Q: The target is the bacterial immunity protein Imm1, or possibly one domain of it: MRINMYVKRVFYDDFKDLSNVEKSIDFPTWEDIENVINLLDGEYVTQIIMDNGNEADFLCIGGGNDRLCNVFISKNDNEIIYTLMNSDADDSLVHKLVTGGQEGDFEDKLCVSIDMAKRVAKMYYELGEMDASFIWE

The starting antibody Fv is: VH: QVQLQQPGAELVKPGASVKLSCKASGYTSAISPTNWVKQRPGQGLEWIGNIYVPLRVTNYNERFKSKATLTVDTSSSTAYMQLSSLTSDDSAVYYCARLETFPGERYYWGQGTLVTVSA VL: EIVMTQAAPSVPVTPGESVSISCRSSKSLDPKKPGSSLYWFLQRPGQSPQLLIYRITNRDSGVPDRFSGSGSGTAFTLRISRVEAEDVGVYYCLQKDGSLRTFGAGTKLELK

Structure prediction before any mutation:
């Protein structure tokens, strides 16, 4: 039985292609999304956005610096933001992440591993849902 | 089409604080920092800092860290800058702006708010 | 801290002339990195600044092709071919370097 996936589009940046830094895949497979997440390096690929064709609701993964990233889900055009939390965070640590080509300081509690990002992205890809086995704020 | 809306003017007394607003309309971008820029009469542009909307991650020009505090209310798509302990040196136009383009996102400046600190 | 220098505070011009505006940075720019970039803005009298050039050489949408940007390392140039009366204003360079942005002091383009 074929299951319709919630995510219909993925966008990401690619600064290696200076003539066209915006990339997209329509109706991506999970393999497509996993491959894009694997490219996240905080240098050439710094931001991944996935949605169902409705730009007001999306999941965003940014960073990749030192294999760390920030993940959030936006609803109703940023009216409601759910940020994936690192439950094992050290309150004294701050990381520099580049997301959407912009460097910023992110507290450790806002920084998760690439593997954790893939796990929450998979549920969002399939169902458009926040993975409740993780902490979101 | 995204626009950044700022009030035209604020008249304040020395020693007081003021909170300047920057409301985005038509805004649907994932991550776009809201930058704040100072311009004294007849002078050049000075970058104050930015705040990533919706992440609320801030960066400050060191010269403004004790003067400016940047916040955001995502539910109203409004960024704020509070200026504290105002002196005549703080009299200036203050712009909010998007200062970097990402494909699919356009660069915009607000019209600026004229802050006048008058005894 | 990065210092951006625009050595000429003012450049007089006659319409139809071509001019160049210079900007120098105290820190070398790596154009391959997304956190490192240089921009040019025009502020016409009584108006907010507007973007002309992003990432050293790219014209913003609607900017006439008589505007061109060039440079590398620490030295950058905005060239305006066949200046028109509407080009009068103050031109600012901006260096983006990681989390920081630094404006040059501006170069005013004036009619002779």
């Amino acid at each position: 039985m074929r299951i319709n996936m919630y995510v219909k589009r993925v966008f990401y940046d690619d600064f290696k292609d200076l003539s066209n830094v915006e990339k997209s895949i329509d109706f991506p497979t999970w393999e497509d999304i996993e491959n894009v997440i694997n490219l996240l390096d905080g240098e050439y690929v710094t931001q991944i956005i996935m949605d169902n064709g409705n730009e007001a609701d999306f999941l965003c993964i940014g960073g990749g610096n030192d294999r760390l990233c920030n993940v959030f889900i936006s609803k109703n055009d940023n009216e409601i933001i759910y940020t994936l939390m690192n439950s094992d965070a050290d309150d004294s640590l701050v990381h520099k992440l580049v997301t959407g080509g912009q460097e910023g300081d992110f507290e450790d509690k806002l920084c998760v591993s690439i593997d954790m990002a893939k796990r929450v992205a998979k549920m969002y890809y399939e169902l458009g849902e926040m993975d409740a086995s993780f902490i979101w704020e | 089409q995204v626009q950044l809306q700022q009030p035209g003017a604020e008249l304040v007394k020395p020693g007081a604080s003021v909170k300047l607003s920057c409301k985005a309309s038509g805004y649907t971008s994932a991550i776009s920092p809201t930058n704040w820029v100072k311009q004294r009469p007849g002078q050049g542009l000075e970058w104050i800092g930015n705040i990533y909307v919706p992440l609320r991650v801030t960066n400050y020009n060191e010269r403004f860290k004790s003067k400016a505090t940047l916040t955001v209310d995502t539910s109203s798509s409004t960024a704020y800058m509070q200026l504290s302990s105002l002196t005549s040196d703080d009299s200036a136009v203050y712009y909010c702006a998007r200062l970097e383009t990402f494909p699919g996102e356009r660069y915009y400046w607000g019209q600026g708010t004229l802050v006048t600190v008058s005894a | 801290e990065i210092v951006m220098t625009q050595a000429a505070p003012s450049v007089p011009v006659t319409p139809g002339e071509s001019v160049s505006i210079s900007c120098r940075s105290s820190k070398s720019l790596d154009p391959k990195k997304p956190g490192s970039s240089l921009y040019w803005f025009l502020q016409r009298p009584g108006q907010s600044p507007q973007l002309l050039i992003y990432r050293i050489t790219n014209r913003d949408s609607g900017v006439p092709d008589r505007f061109s940007g060039s440079g590398s390392g620490t030295a950058f140039t905005l060239r305006i071919s066949r200046v028109e009366a509407e080009d009068v204003g103050v031109y600012y360079c901006l260096q983006k370097d990681g989390s920081l942005r630094t404006f040059g002091a501006g170069t005013k383009l004036e009619l002779k």

Where do they meet?

A: Mainly on the target's strands and adjoining loops. The heavy chain (HC) covers Phe72, Ile81 and Phe106, the light chain (LC) reaches Phe15 and Glu43, and both touch Gln102. Residues without HC or LC are the target's, and numbering runs sequentially along each chain. All structures and binding effects here are computed, not measured.

Q: HC Phe102 packs on Asp13, and LC Gly35 grazes Gly101. Does binding survive HC Phe102Ala + LC Gly35Pro intact?

A: No, it is predicted to weaken. The proline rests on Val98 and Gly101, but the alanine only brushes Glu22. Losing the ring may be the cost, though neither swap is isolated.

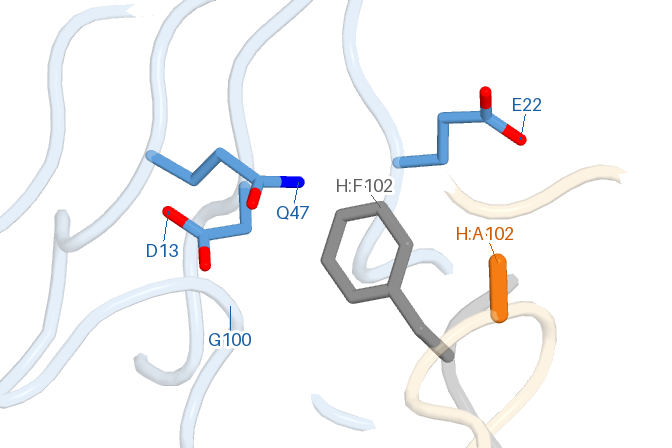
HC Phe102Ala near Asp13 and Glu22, with the old side chain gray, the new one orange and target residues blue. These views use one predicted model apiece and draw its polar contacts as dashes; a bond that most other predictions lack is treated as absent in the text.

Q: HC Ile31 lies against Phe72 and Thr99, HC Asn59 skims Glu103 and Gly104, and LC Pro34 meets Phe15 and Glu43. Rate HC Ile31Met + HC Asn59Val + HC Phe102Val + LC Pro34Leu: helps, hurts, or neutral?

A: It hurts predicted binding badly. No reliable pose emerges, so contacts cannot identify the cause.

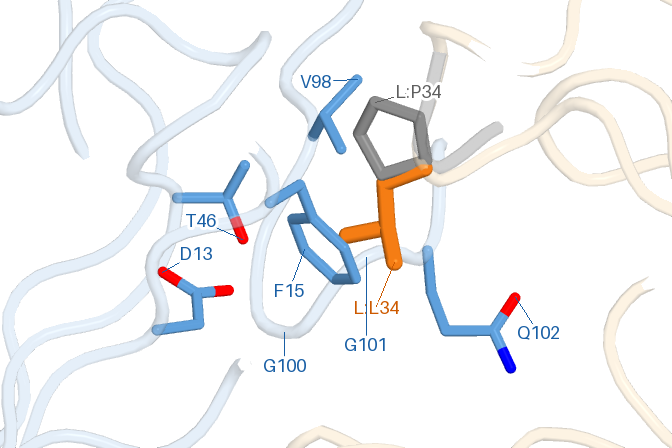
LC Pro34Leu near Phe15 and Thr46, overlaid on the earlier pose.

Q: HC Tyr52 contacts Gln102 and hydrogen-bonds to Glu103's backbone, LC Arg55 covers Phe15 and Leu18, and LC Ser99 grazes Glu103. Does HC Tyr52Arg + HC Phe102Lys + LC Arg55Tyr + LC Ser99Thr make the binder stick better?

A: No, predicted binding is far worse, with no dependable placement. Trading two aromatic rings for flexible cations may sacrifice packing.

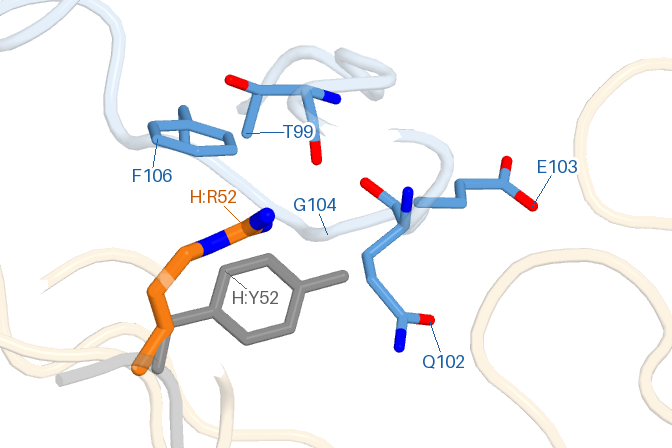
HC Tyr52Arg near Gln102 and Glu103, overlaid on the earlier pose.

Q: HC Pro54 sits against Phe72, Asn78 and Ile81, and LC Lys33 salt-bridges Glu43. Would HC Pro54Arg + LC Lys33His + LC Pro34Trp + LC Arg55Leu make binding worse or better?

A: Far worse in the prediction, and the pose is uncertain. Crowding by arginine or tryptophan is plausible but unproven.

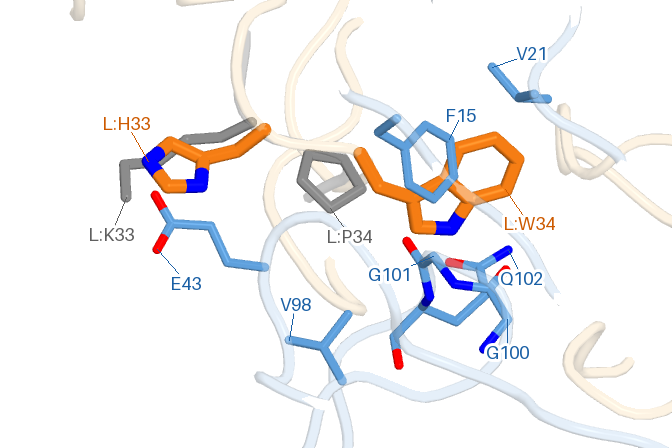
LC Pro34Trp + LC Lys33His near Phe15 and Glu43, overlaid on the earlier pose.

Q: HC Pro33 packs on Gln102. Does binding survive HC Pro33Ser?

A: Yes, and it is predicted to improve, making this the running best. Serine hydrogen-bonds to Gln102, and HC Tyr27 gains a bond to Glu55. A hydroxyl probably suits the glutamine's amide better than proline's hydrocarbon ring.

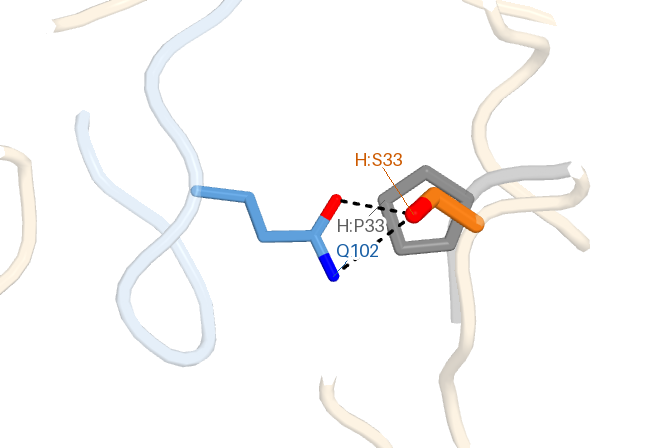
HC Pro33Ser beside Gln102.

Q: HC Phe102 now spans Phe11, Tyr12, Asp13, Glu22, Gln47 and Ile49. LC Lys33 rests on Glu43, and LC Gly98 skims Glu103. Rate HC Pro54Gln + HC Phe102Arg + LC Lys33Val + LC Gly98Tyr.

A: It hurts greatly in the prediction. Glutamine bonds to Asn78, tyrosine packs on Val98 and Glu103, and valine leaves Glu43. Arginine salt-bridges Asp51 but approaches Arg9, where repulsion may contribute. HC Ala30 also loses Phe58 and Asn78.

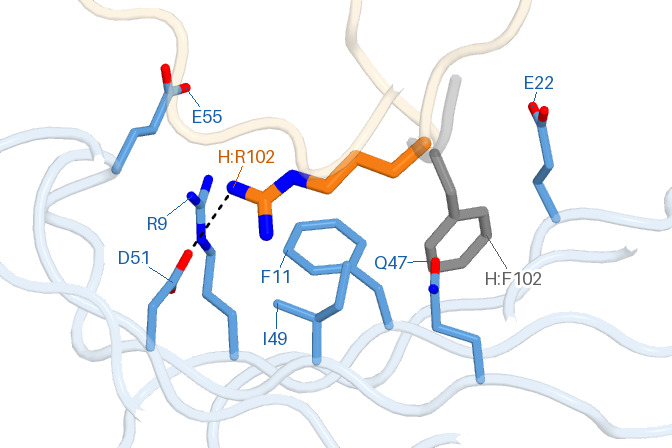
HC Phe102Arg near Arg9, Phe11 and Asp51.

Q: LC Lys96 hydrogen-bonds to Gly101's backbone. Does LC Lys96Asn improve binding?

A: No, predicted binding stays roughly level, so the swap is dropped. The shorter asparagine makes no lasting contact, while HC Thr101 gains bonds to Asn20 and Gly100, perhaps compensating.

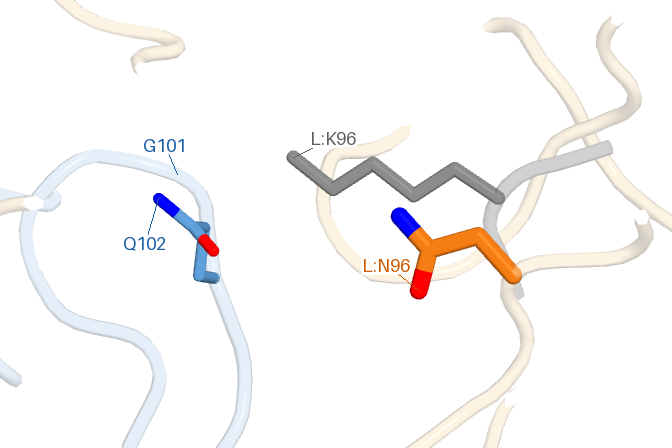
LC Lys96Asn near Gly101 and Gln102.

Q: HC Glu100 brushes Gln102, and HC Pro103 brushes Glu22 and Ile49. Would HC Glu100Thr + HC Pro103Arg + LC Gly35Asn + LC Lys96Ser be worse or better?

A: Neither, by prediction, so the running best stands. Arginine packs on Phe11, salt-bridges Glu55 and bonds to Glu22 through its backbone, while asparagine bonds to Glu103. Threonine and serine hold no contact. Those losses and the arginine's nearness to Arg9 may cancel the gains.

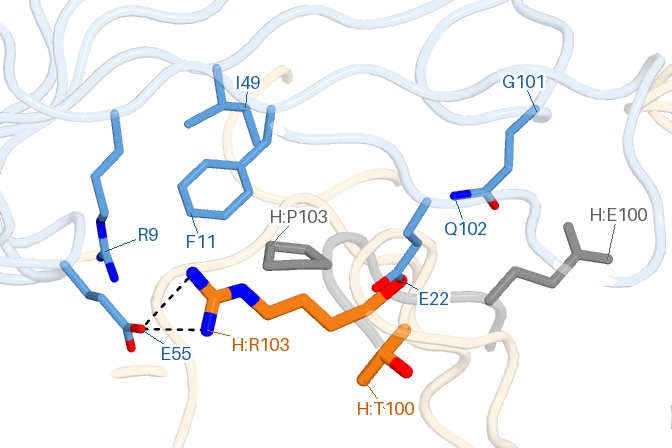
HC Pro103Arg + HC Glu100Thr near Arg9, Glu55 and Gln102.

Q: HC Ile31 now touches Gln47, Cys60 and Phe72, HC Tyr52 packs on Gln102, and HC Val53 grazes Asn78. Does binding survive HC Ile31Phe + HC Tyr52Trp + HC Val53Leu + LC Gly35Asn intact?

A: No, modelled binding weakens. Phenylalanine adds Thr99, tryptophan extends to Phe106, asparagine bonds to Glu103, and leucine loses touch. The bulkier rings may shift the fit, since HC Tyr27 loses Glu55 and LC Pro34 loses Glu43.

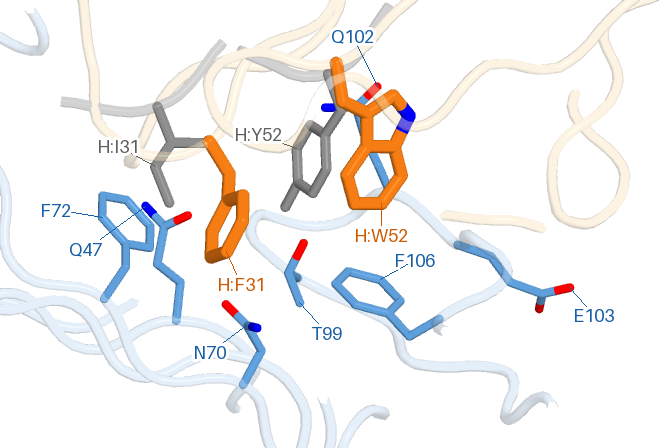
HC Tyr52Trp + HC Ile31Phe near Phe72, Gln102 and Phe106.

Q: HC Thr28 only just reaches Asp77. How does HC Thr28His rate?

A: Neutral in the prediction, and not kept. Histidine is equally peripheral, which probably explains the indifference.

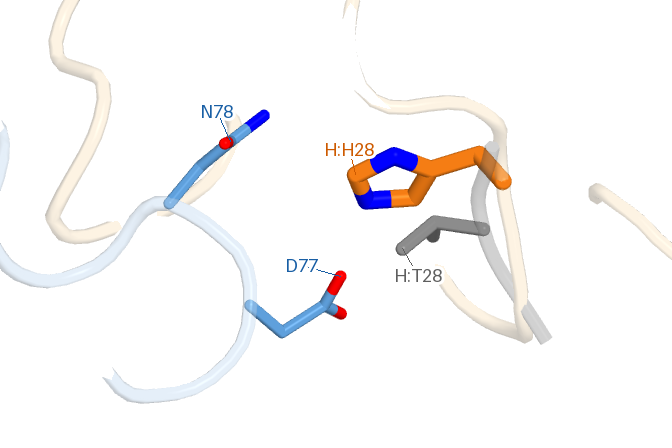
HC Thr28His near Asp77 and Asn78.

Q: HC Val57 lies on Gly104 and Phe106. Does HC Val57Lys make the binder stick better?

A: No, predicted binding is much worse, with no trustworthy pose. A long, charged chain probably fits this nonpolar contact poorly.

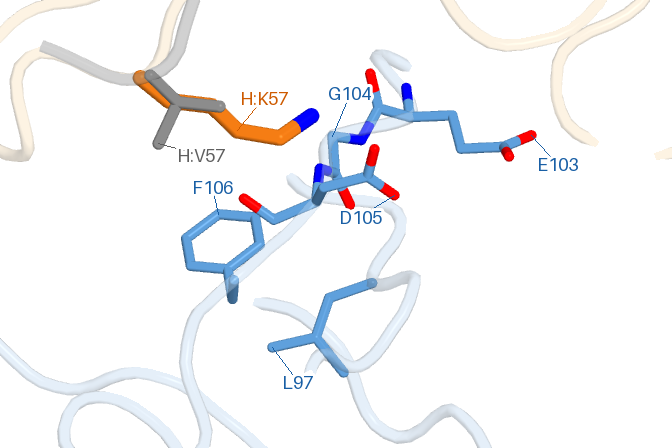
HC Val57Lys near Gly104 and Phe106, overlaid on the earlier pose.

Q: Would HC Val57Asn, at that same contact, be worse or better?

A: Far worse, as modelled. Asparagine still touches Phe106 and bonds to Asp105's backbone. With both polar replacements losing, this spot seems to need hydrophobic packing more than a hydrogen bond.

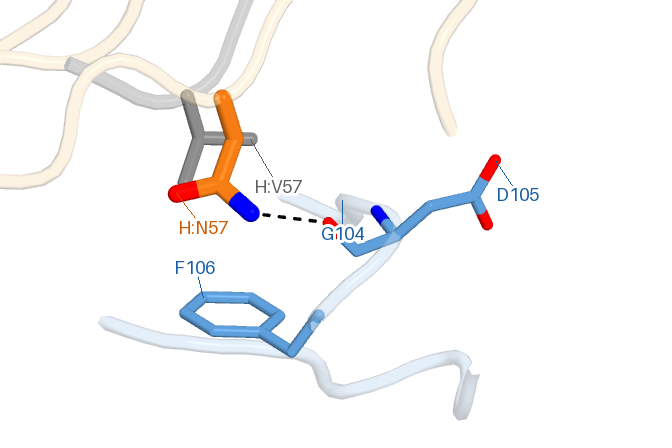
HC Val57Asn near Asp105 and Phe106.

Q: HC Asn50 skims Gln102, as LC Ser99 does Glu103. Does binding survive HC Asn50Arg + LC Ser99His?

A: No, it is predicted to weaken sharply, and the complex cannot be placed reliably. There may be too little room for larger side chains.

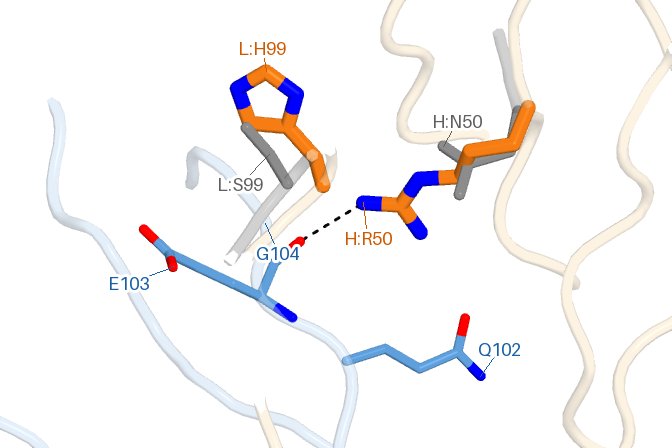
HC Asn50Arg + LC Ser99His near Gln102 and Glu103.

Q: LC Pro34 now contacts Phe15, Glu43, Thr46 and Gly101, while LC Ser37 has no lasting partner. Rate LC Pro34Ala + LC Ser37Ala.

A: It helps predicted binding and becomes the running best. LC Ala34 keeps Phe15 and forms a backbone-to-backbone hydrogen bond with Glu43, plausibly using the NH that proline lacks. LC Ala37 stays out of contact, though it could influence the loop.

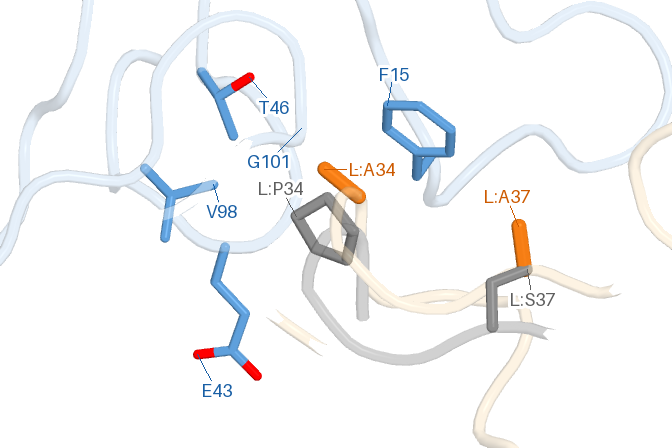
LC Pro34Ala + LC Ser37Ala near Phe15 and Glu43.

Q: HC Ser33 bonds to Gln102, which LC Arg101 now only grazes. HC Phe102 retains its broad patch, and HC Pro103 touches Phe11. Does HC Ser33Tyr + HC Phe102Tyr + HC Pro103Leu + LC Arg101Gln improve binding?

A: Yes, predicted binding improves, and all are carried forward. HC Tyr33 packs on Gln102 and bonds to the backbones of Thr99 and Gln102, while LC Gln101 also bonds to Gln102. HC Tyr102 narrows to Ile49, and the leucine just brushes Glu22. The bonding around Gln102 may drive the gain, but no swap is isolated.

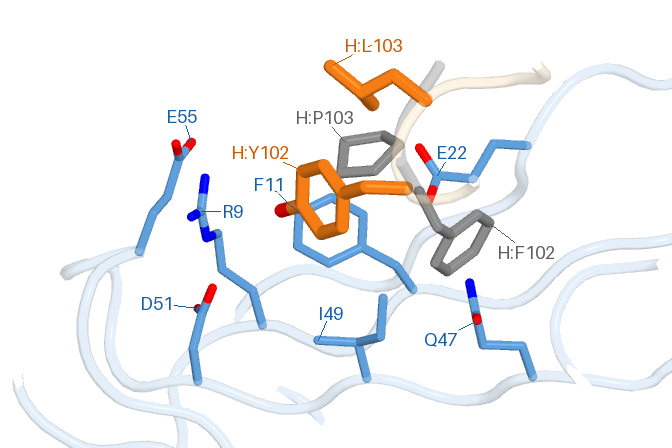
HC Phe102Tyr + HC Pro103Leu near Phe11, Glu22 and Ile49.

Q: LC Lys32 packs on Tyr44. Would LC Lys32Asn be worse or better?

A: Neither, according to the prediction, so the running best stays. Asparagine keeps the packing and adds a hydrogen bond to Tyr44, which may merely replace bonds to water.

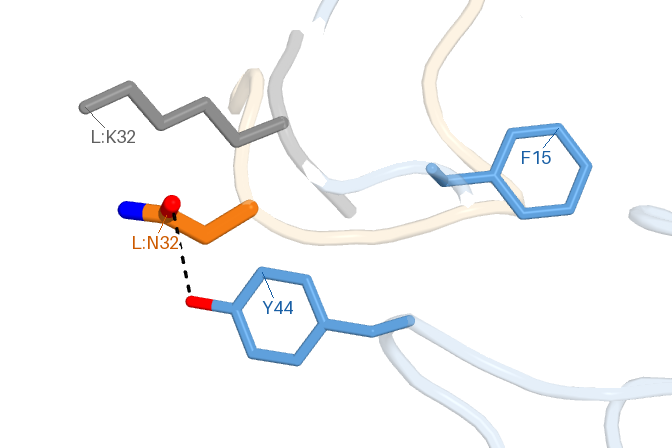
LC Lys32Asn near Phe15 and Tyr44.

Q: HC Thr28 now has no steady partner, HC Ala30 meets Phe58 and Asn78, and LC Gly35 skims Val98 and Gly101. Does binding survive HC Thr28Pro + HC Ala30Val + LC Lys32Asn + LC Gly35Ser?

A: Yes, and it is predicted to improve, so this step is kept. Valine additionally reaches Ile81, serine packs on Val98, proline grazes Asn78, and asparagine again bonds to Tyr44. Since LC Lys32Asn alone was neutral, the gain probably involves the others, perhaps valine's fuller hydrophobic fit.

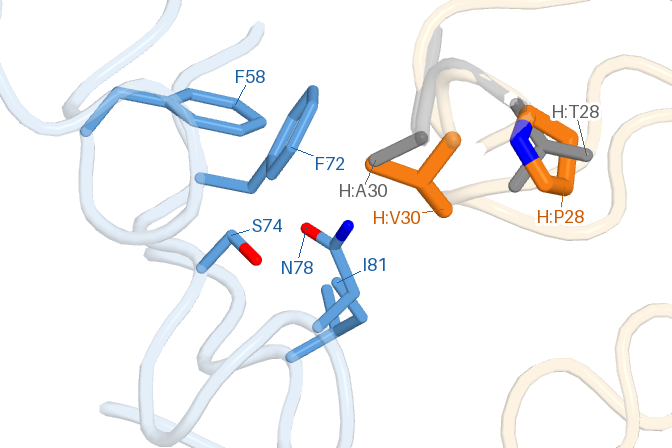
HC Ala30Val + HC Thr28Pro near Phe58, Asn78 and Ile81.

Q: Which design is best overall?

A: That one, with a confidently modelled interface and far better predicted binding than the start: VH: QVQLQQPGAELVKPGASVKLSCKASGYPSVISYTNWVKQRPGQGLEWIGNIYVPLRVTNYNERFKSKATLTVDTSSSTAYMQLSSLTSDDSAVYYCARLETYLGERYYWGQGTLVTVSA VL: EIVMTQAAPSVPVTPGESVSISCRSSKSLDPNKASSALYWFLQRPGQSPQLLIYRITNRDSGVPDRFSGSGSGTAFTLRISRVEAEDVGVYYCLQKDGSLQTFGAGTKLELK

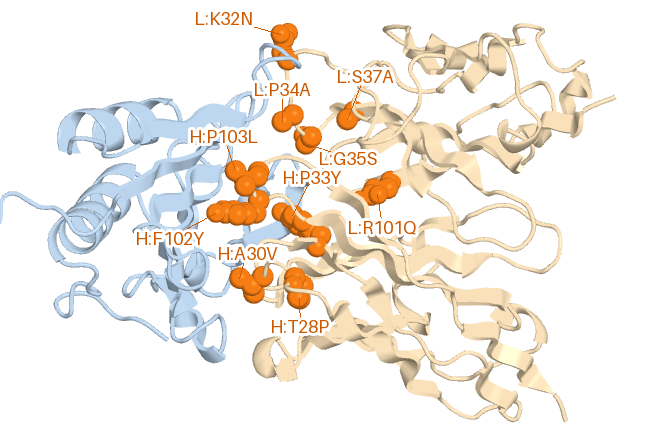
The final complex, with the target pale blue, the binder pale orange and side chains changed from the start as orange spheres.

Q: What does this target want from a binder?

A: The predictions favor nonpolar packing by HC Val30, HC Ile31, HC Pro54, HC Leu55 and HC Val57 across Phe58, Phe72, Ile81 and Phe106, with HC Tyr52 covering Thr99 and Phe106. They favor a hydroxyl at HC position 33 bonding to Gln102, an aromatic at HC position 102 over Ile49, and a small residue at LC position 34 with its backbone free to bond to Glu43. HC Thr101 bonds to Gln47, and LC Arg55 covers Phe15.

The clearest thing to avoid is a polar or charged residue at HC position 57. Positive charge near Arg9 and extra bulk at HC position 50 or LC position 34 also look risky, though that evidence comes only from combined swaps.